# Designing a minibinder against RfaH, one set of swaps at a time

The target is the transcriptional activator RfaH from Vibrio scophthalmi, possibly just one domain of it.

Target sequence: MDEIYSASSDCKRWFLVRCKSKQEQRASLNFSNQMITSYYPTIGVLKTSRGKTTLKQEALFPGYLFVHLDISSNYASKVNNTFGVYGFVNFAGKPQMVIA

The 84-residue starting binder: GERIEFVIPEVKPEHRELFLAAMERQKEEFRRLARRVMRETGQDSLEDALEYLRRNDPDLYERLARMRARQRVRERYYEEVLAR

Folding the sequences together gives this model.
Amino acid sequence: MDEIYSASSDCKRWFLVRCKSKQEQRASLNFSNQMITSYYPTIGVLKTSRGKTTLKQEALFPGYLFVHLDISSNYASKVNNTFGVYGFVNFAGKPQMVIA
Amino acid sequence: GERIEFVIPEVKPEHRELFLAAMERQKEEFRRLARRVMRETGQDSLEDALEYLRRNDPDLYERLARMRARQRVRERYYEEVLAR
Repeated sequence: MDEIYSASSDCKRWFLVRCKSKQEQRASLNFSNQMITSYYPTIGVLKTSRGKTTLKQEALFPGYLFVHLDISSNYASKVNNTFGVYGFVNFAGKPQMVIA
Repeated sequence: GERIEFVIPEVKPEHRELFLAAMERQKEEFRRLARRVMRETGQDSLEDALEYLRRNDPDLYERLARMRARQRVRERYYEEVLAR
């Protein structure tokens, strides 16, 4: 039993996912609702207009986010079917895994 | 008008490799767009193409300038924080 639980944990990797620009938060919420761990880094943007300054958070890499999952699981197909998500970014014909 | 400034990114050190992967992808996207713009404007360099766009297509100029500004902030953050 320990090997099964360890293999499940050790089989999760980070993958790069493409979504529509400015839809990163929506995609992240949709992933969370499906119990898919996701992450997209942000950057603050200071906007100054007529002496008023506001700070907004935007995606650091517009149109990209990351999912932490086992690519052989049924969660992988859920990524491709998530609203606002174009799918995995591929490298050499396969989803691009980010080596941690 | 409106003035925009990018501030320090919020990326944890344990996500350094994620940061690098996304940065490389967006560098390539920028390179492809820059090459297309240089070809379409007949300019031999990105700086010449940007100067042409400043006068002739200010919306596209602003988009490219913002892409480049964001990339400069990412590179500085990597050098100063993530690369140690």

The site spans several target strands and nearby loops. The binder's first strand pairs with target G44 through T48, while its first and third helices lie against the surface around target F61 and Y64. All structures and binding changes here are computed, not measured.

## Round 1: E29L

E29L is predicted to reduce binding relative to the starting design. In the binder's first helix, E29 rests against target Y64 and hydrogen-bonds to it. Leucine cannot make that bond and keeps no stable contact, which likely explains the loss.

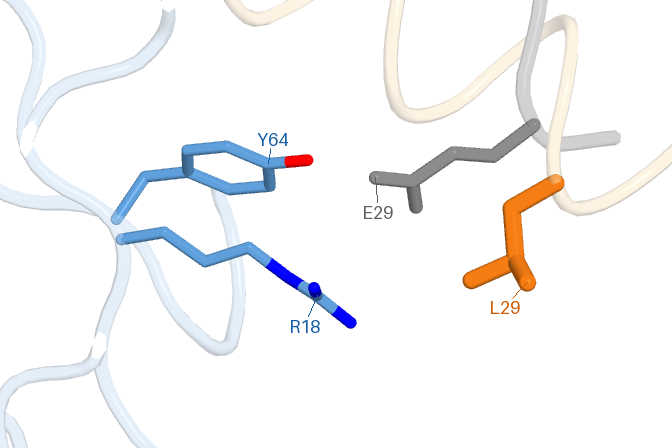
E29L near target R18 and Y64, with the old side chain gray, the new one orange and target residues blue. Dashes in these pictures mark polar contacts in a single prediction; the text counts only contacts that most of the models share.

## Round 2: R70W

After R70W, the binder shows a large loss in predicted affinity. Arginine in the third helix lies against target P62, whereas tryptophan settles on target V45 and L60. Those hydrophobic contacts apparently cannot replace a flexible, positive side chain near target E58.

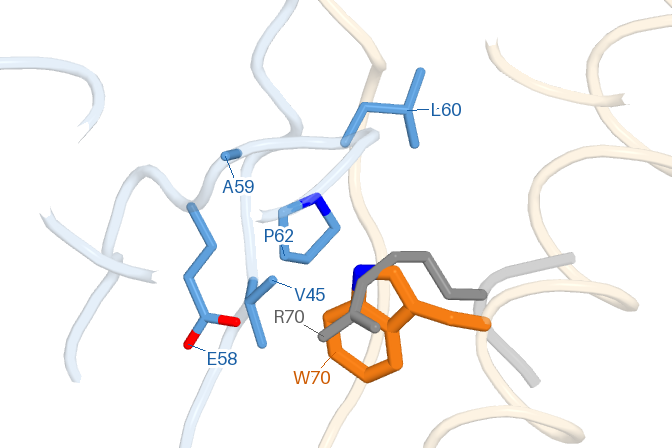
R70W with target V45, E58, A59, L60 and P62.

## Round 3: I4F+A22G+R66K

The predicted effect of I4F+A22G+R66K is favorable, making this the best design so far. Binder F4 leans on target K47, which isoleucine only grazed. Binder K66 preserves the salt bridge to target E58, though it sits near the like-charged K47, and G22 largely withdraws from target F61 and F66. The ring at position 4 may help, but no swap is isolated.

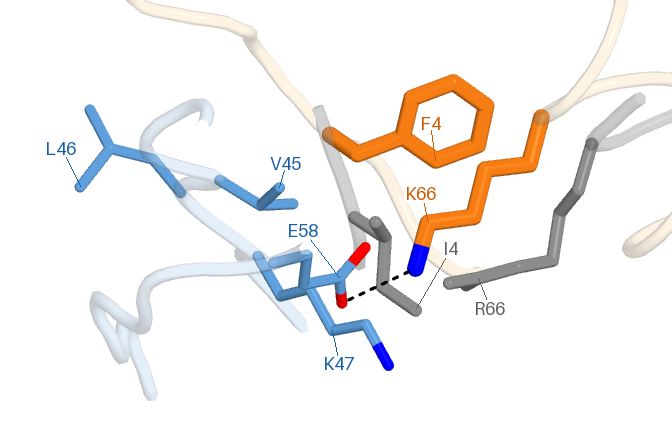
I4F and R66K with target V45, L46, K47 and E58.

## Round 4: E2K+R25N+Q26F

For predicted binding, E2K+R25N+Q26F is strongly detrimental. In the first helix, N25 loses arginine's contact with target Y64 and its hydrogen bond to target Q96. Binder F26 adds packing but gives up the bond to target P62's backbone. Binder K2 makes no lasting contact, and the strand's backbone bond to target T48 disappears. Lost hydrogen bonds are a plausible cause.

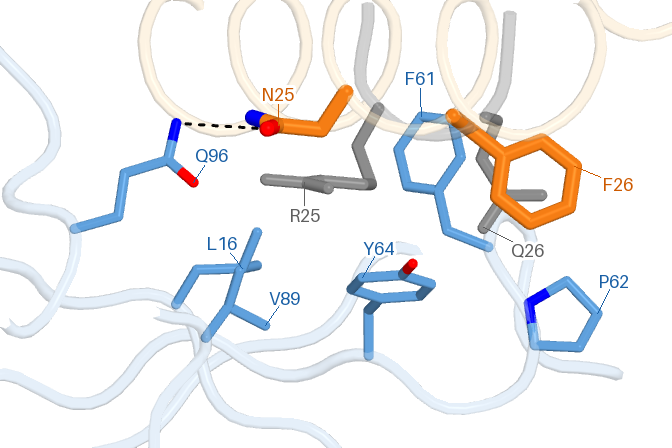
R25N and Q26F with target L16, F61, P62, Y64 and Q96.

## Round 5: L18K+F19L+A21K+R70K

By the model's reckoning, L18K+F19L+A21K+R70K binds far more weakly than the best design so far, and it cannot be placed reliably. Beforehand, binder L18 nestles among target W14, Y39, F66 and V98, F19 covers target L60 and F61, and A21 touches target V98. Lysines probably suit this greasy patch poorly, though R70K may contribute too.

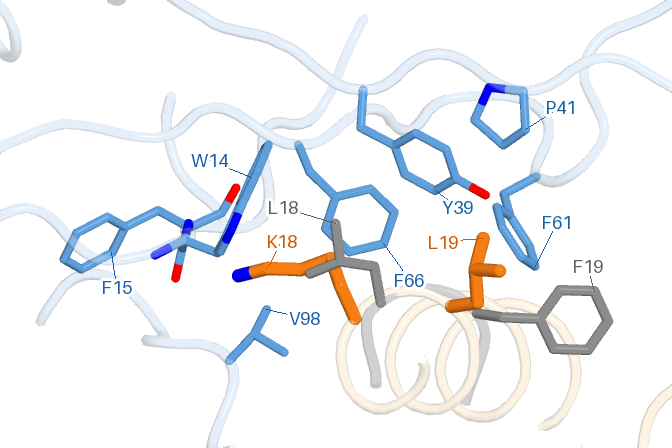
L18K and F19L, overlaid on the earlier design's pose, with target W14, Y39, F61, F66 and V98.

## Round 6: V7N+R25A+K66R+V73A

V7N+R25A+K66R+V73A does essentially nothing to predicted binding and is not kept. Binder N7 retains the backbone bond to target G44, R66 still pairs with target E58, and A73 gives up only a glancing contact with target I43. Binder A25 touches target Y64 but drops L16 and Q96, suggesting that arginine is dispensable here.

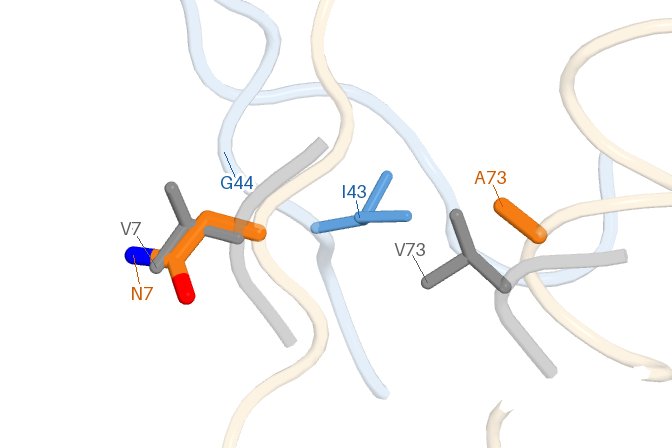
V7N and V73A with target I43 and G44.

## Round 7: H15F

With H15F, predicted affinity falls below that of the best design so far. Both rings, early in the first helix, sit against target Y39, so the contacts don't explain the drop.

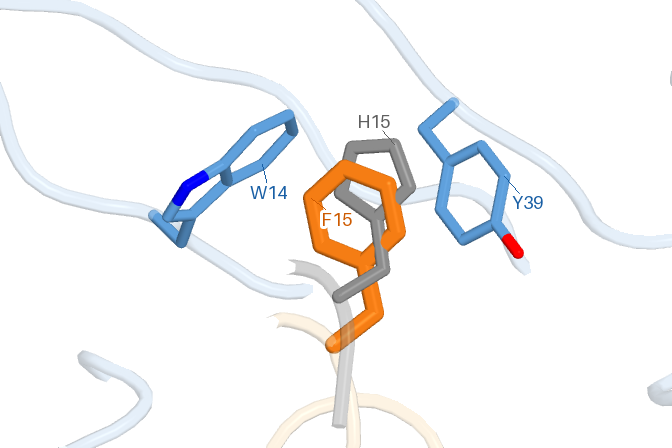
H15F with target W14 and Y39.

## Round 8: R3E+R25V+E29S+K66D

The modelled effect of R3E+R25V+E29S+K66D on binding is detrimental. Binder E3 keeps its backbone pairing, and V25 keeps its packing without the bond to target Q96. However, S29 hardly reaches target Y64, and D66 cannot form a salt bridge with the equally acidic target E58. Either loss could matter.

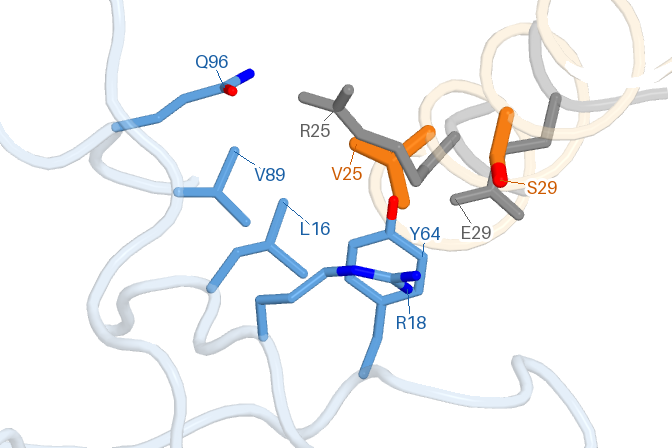
R25V and E29S with target L16, R18, Y64 and Q96.

## Round 9: V7Y

V7Y is predicted to be beneficial and becomes the best design so far. This strand position keeps its backbone bond to target G44, while tyrosine adds packing against target G44 and L55 and a hydrogen bond to target Q57. A long ring with a polar tip seems to reach surface that valine misses.

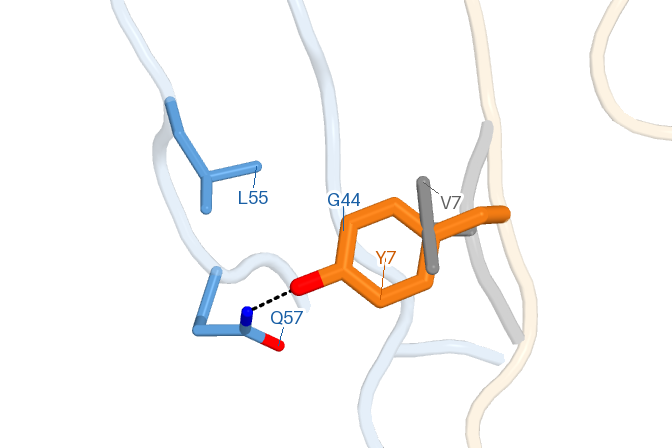
V7Y with target G44, L55 and Q57.

## Round 10: E17Q+E29K+R74H

The model rates E17Q+E29K+R74H a much weaker binder than the best design so far. Binder Q17 still touches target A100, and H74 preserves arginine's contacts with target L60 and F61. Charge reversal at binder position 29 is the likeliest culprit: glutamate pairs with target R18 and bonds to Y64, whereas lysine bonds only to target P62's backbone.

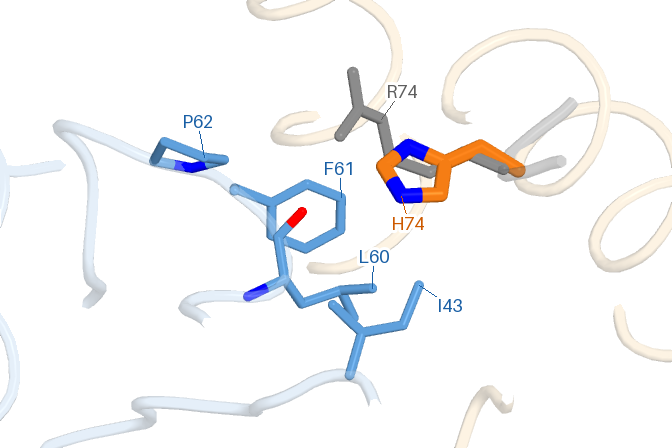
R74H with target I43, L60, F61 and P62.

## Round 11: R3H

R3H leaves predicted binding about where it is and is not carried forward. This strand residue bonds to target T48 through its backbone, which histidine presumably supplies just as well.

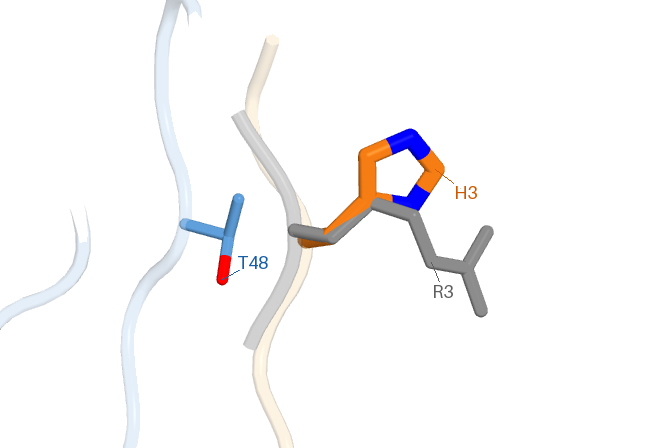
R3H with target T48.

## Round 12: E2K+E5A+I8L

After E2K+E5A+I8L, the binder loses predicted affinity relative to the best design so far. Binder E2 has a salt bridge to target K47 that lysine cannot make. Binder A5 keeps its backbone bond to target L46 but loses the packing, and L8, in the following loop, lets go of target I43 and L60. The blame cannot be assigned to one swap.

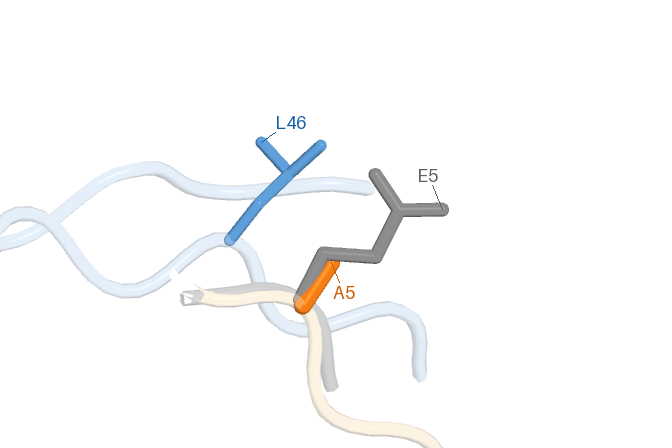
E5A with target L46.

## Round 13: R3V+E5I+K66F

The computed effect of R3V+E5I+K66F is neutral, so the best design so far stands. The strand's backbone bonds survive, and I5 lies against target L46 as glutamate does. Binder F66 trades the salt bridge with target E58 for contact with target V45, so that bridge appears replaceable.

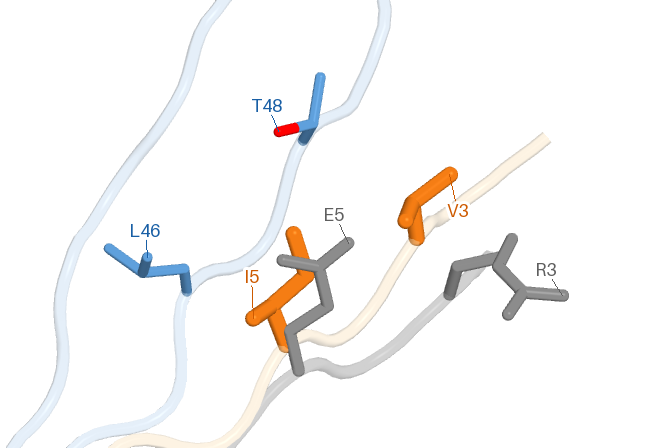
E5I and R3V with target L46 and T48.

## Round 14: I8L+A21V+R25A+E29D

For predicted binding, I8L+A21V+R25A+E29D is beneficial, giving a new best design so far. Binder V21 reaches target F66 as well as V98, and D29 preserves the interactions with target R18 and Y64. Binder L8 retains only target I43, and A25 only target Y64. Valine filling out the hydrophobic patch is a reasonable explanation, though it is never tested alone.

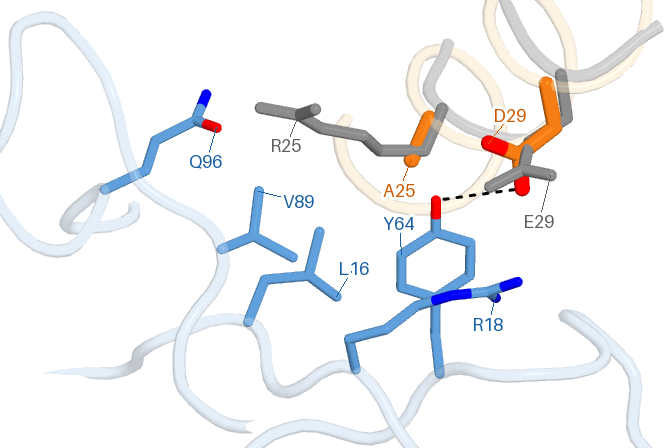
R25A and E29D with target L16, R18, Y64 and Q96.

## Round 15: F4L+L8I+Q26H+R74L

By the model's estimate, F4L+L8I+Q26H+R74L binds about as well as the best design so far and is not adopted. Binder L4 and I8 still meet target K47 and I43, respectively. Binder H26 loses its bond to target P62 and most of its packing, while L74 covers target L60 and F61 without arginine's hydrogen bond. A new bond from binder R70 to target A59's backbone may compensate.

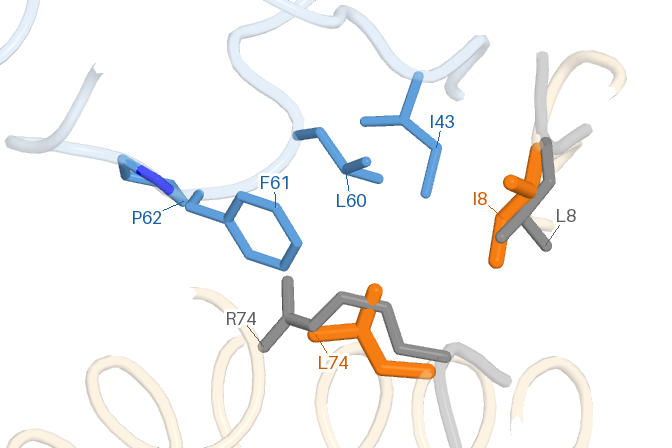
R74L and L8I with target I43, L60, F61 and P62.

## Round 16: H15F+L18I+D29I

H15F+L18I+D29I sharply reduces predicted binding. Binder F15 adds contact with target W14, and I18 keeps leucine's neighbors. Binder I29 still touches target Y64 but loses the hydrogen bond and the salt bridge to target R18. Losing the acid probably compounds the penalty H15F shows alone.

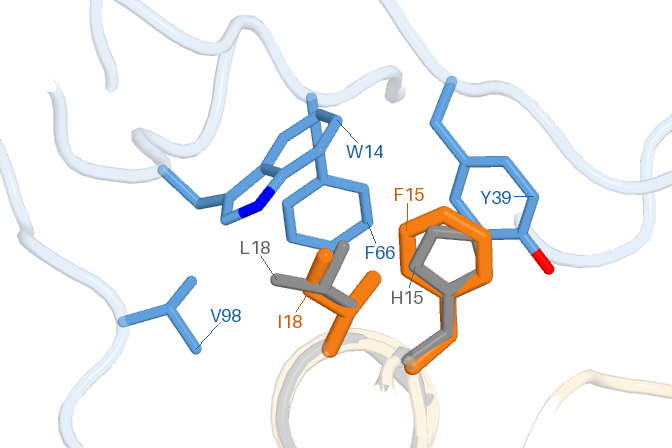
L18I and H15F with target W14, Y39, F66 and V98.

## What the predictions favor

The best design overall comes from round 14 and carries I4F+V7Y+I8L+A21V+A22G+R25A+E29D+R66K. It is predicted to bind far better than the start, with a confidently modelled interface.

Final sequence: GERFEFYLPEVKPEHRELFLVGMEAQKEDFRRLARRVMRETGQDSLEDALEYLRRNDPDLYERLAKMRARQRVRERYYEEVLAR

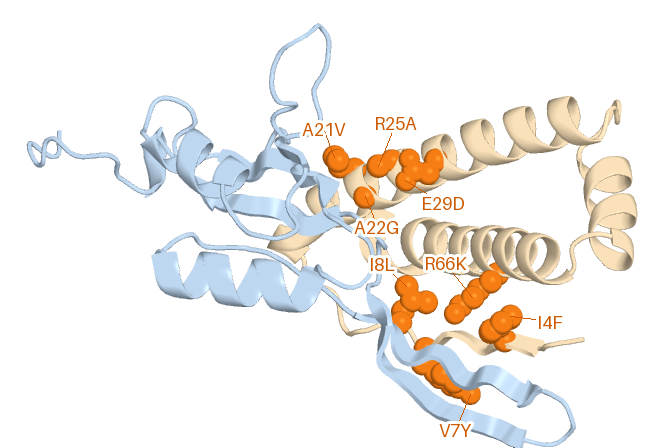
The final complex, with the target pale blue, the binder pale orange and side chains that differ from the start as orange spheres.

The predictions favor a binder strand whose positions 3, 5 and 7 pair with the backbone of target T48, L46 and G44. Position 3 tolerates different side chains, while position 7 does best with tyrosine, although its bond to target Q57 is absent from the final model. An acid at binder position 2 complements target K47.

In the first helix, they favor hydrophobic L18, F19 and V21 against the patch formed by target W14, Y39, L60, F61, F66 and V98. Histidine suits binder position 15, and alanine suffices at 25. Position 29 appears to want glutamate or aspartate facing target R18 and Y64, since every variant lacking that acid scores worse.

In the third helix, they favor R70 near target E58 and P62, with more freedom at binder positions 66 and 74. The things to avoid are tryptophan at 70, phenylalanine at 15 and, on evidence from combined swaps, lysine at 2, at 29 or in the hydrophobic patch.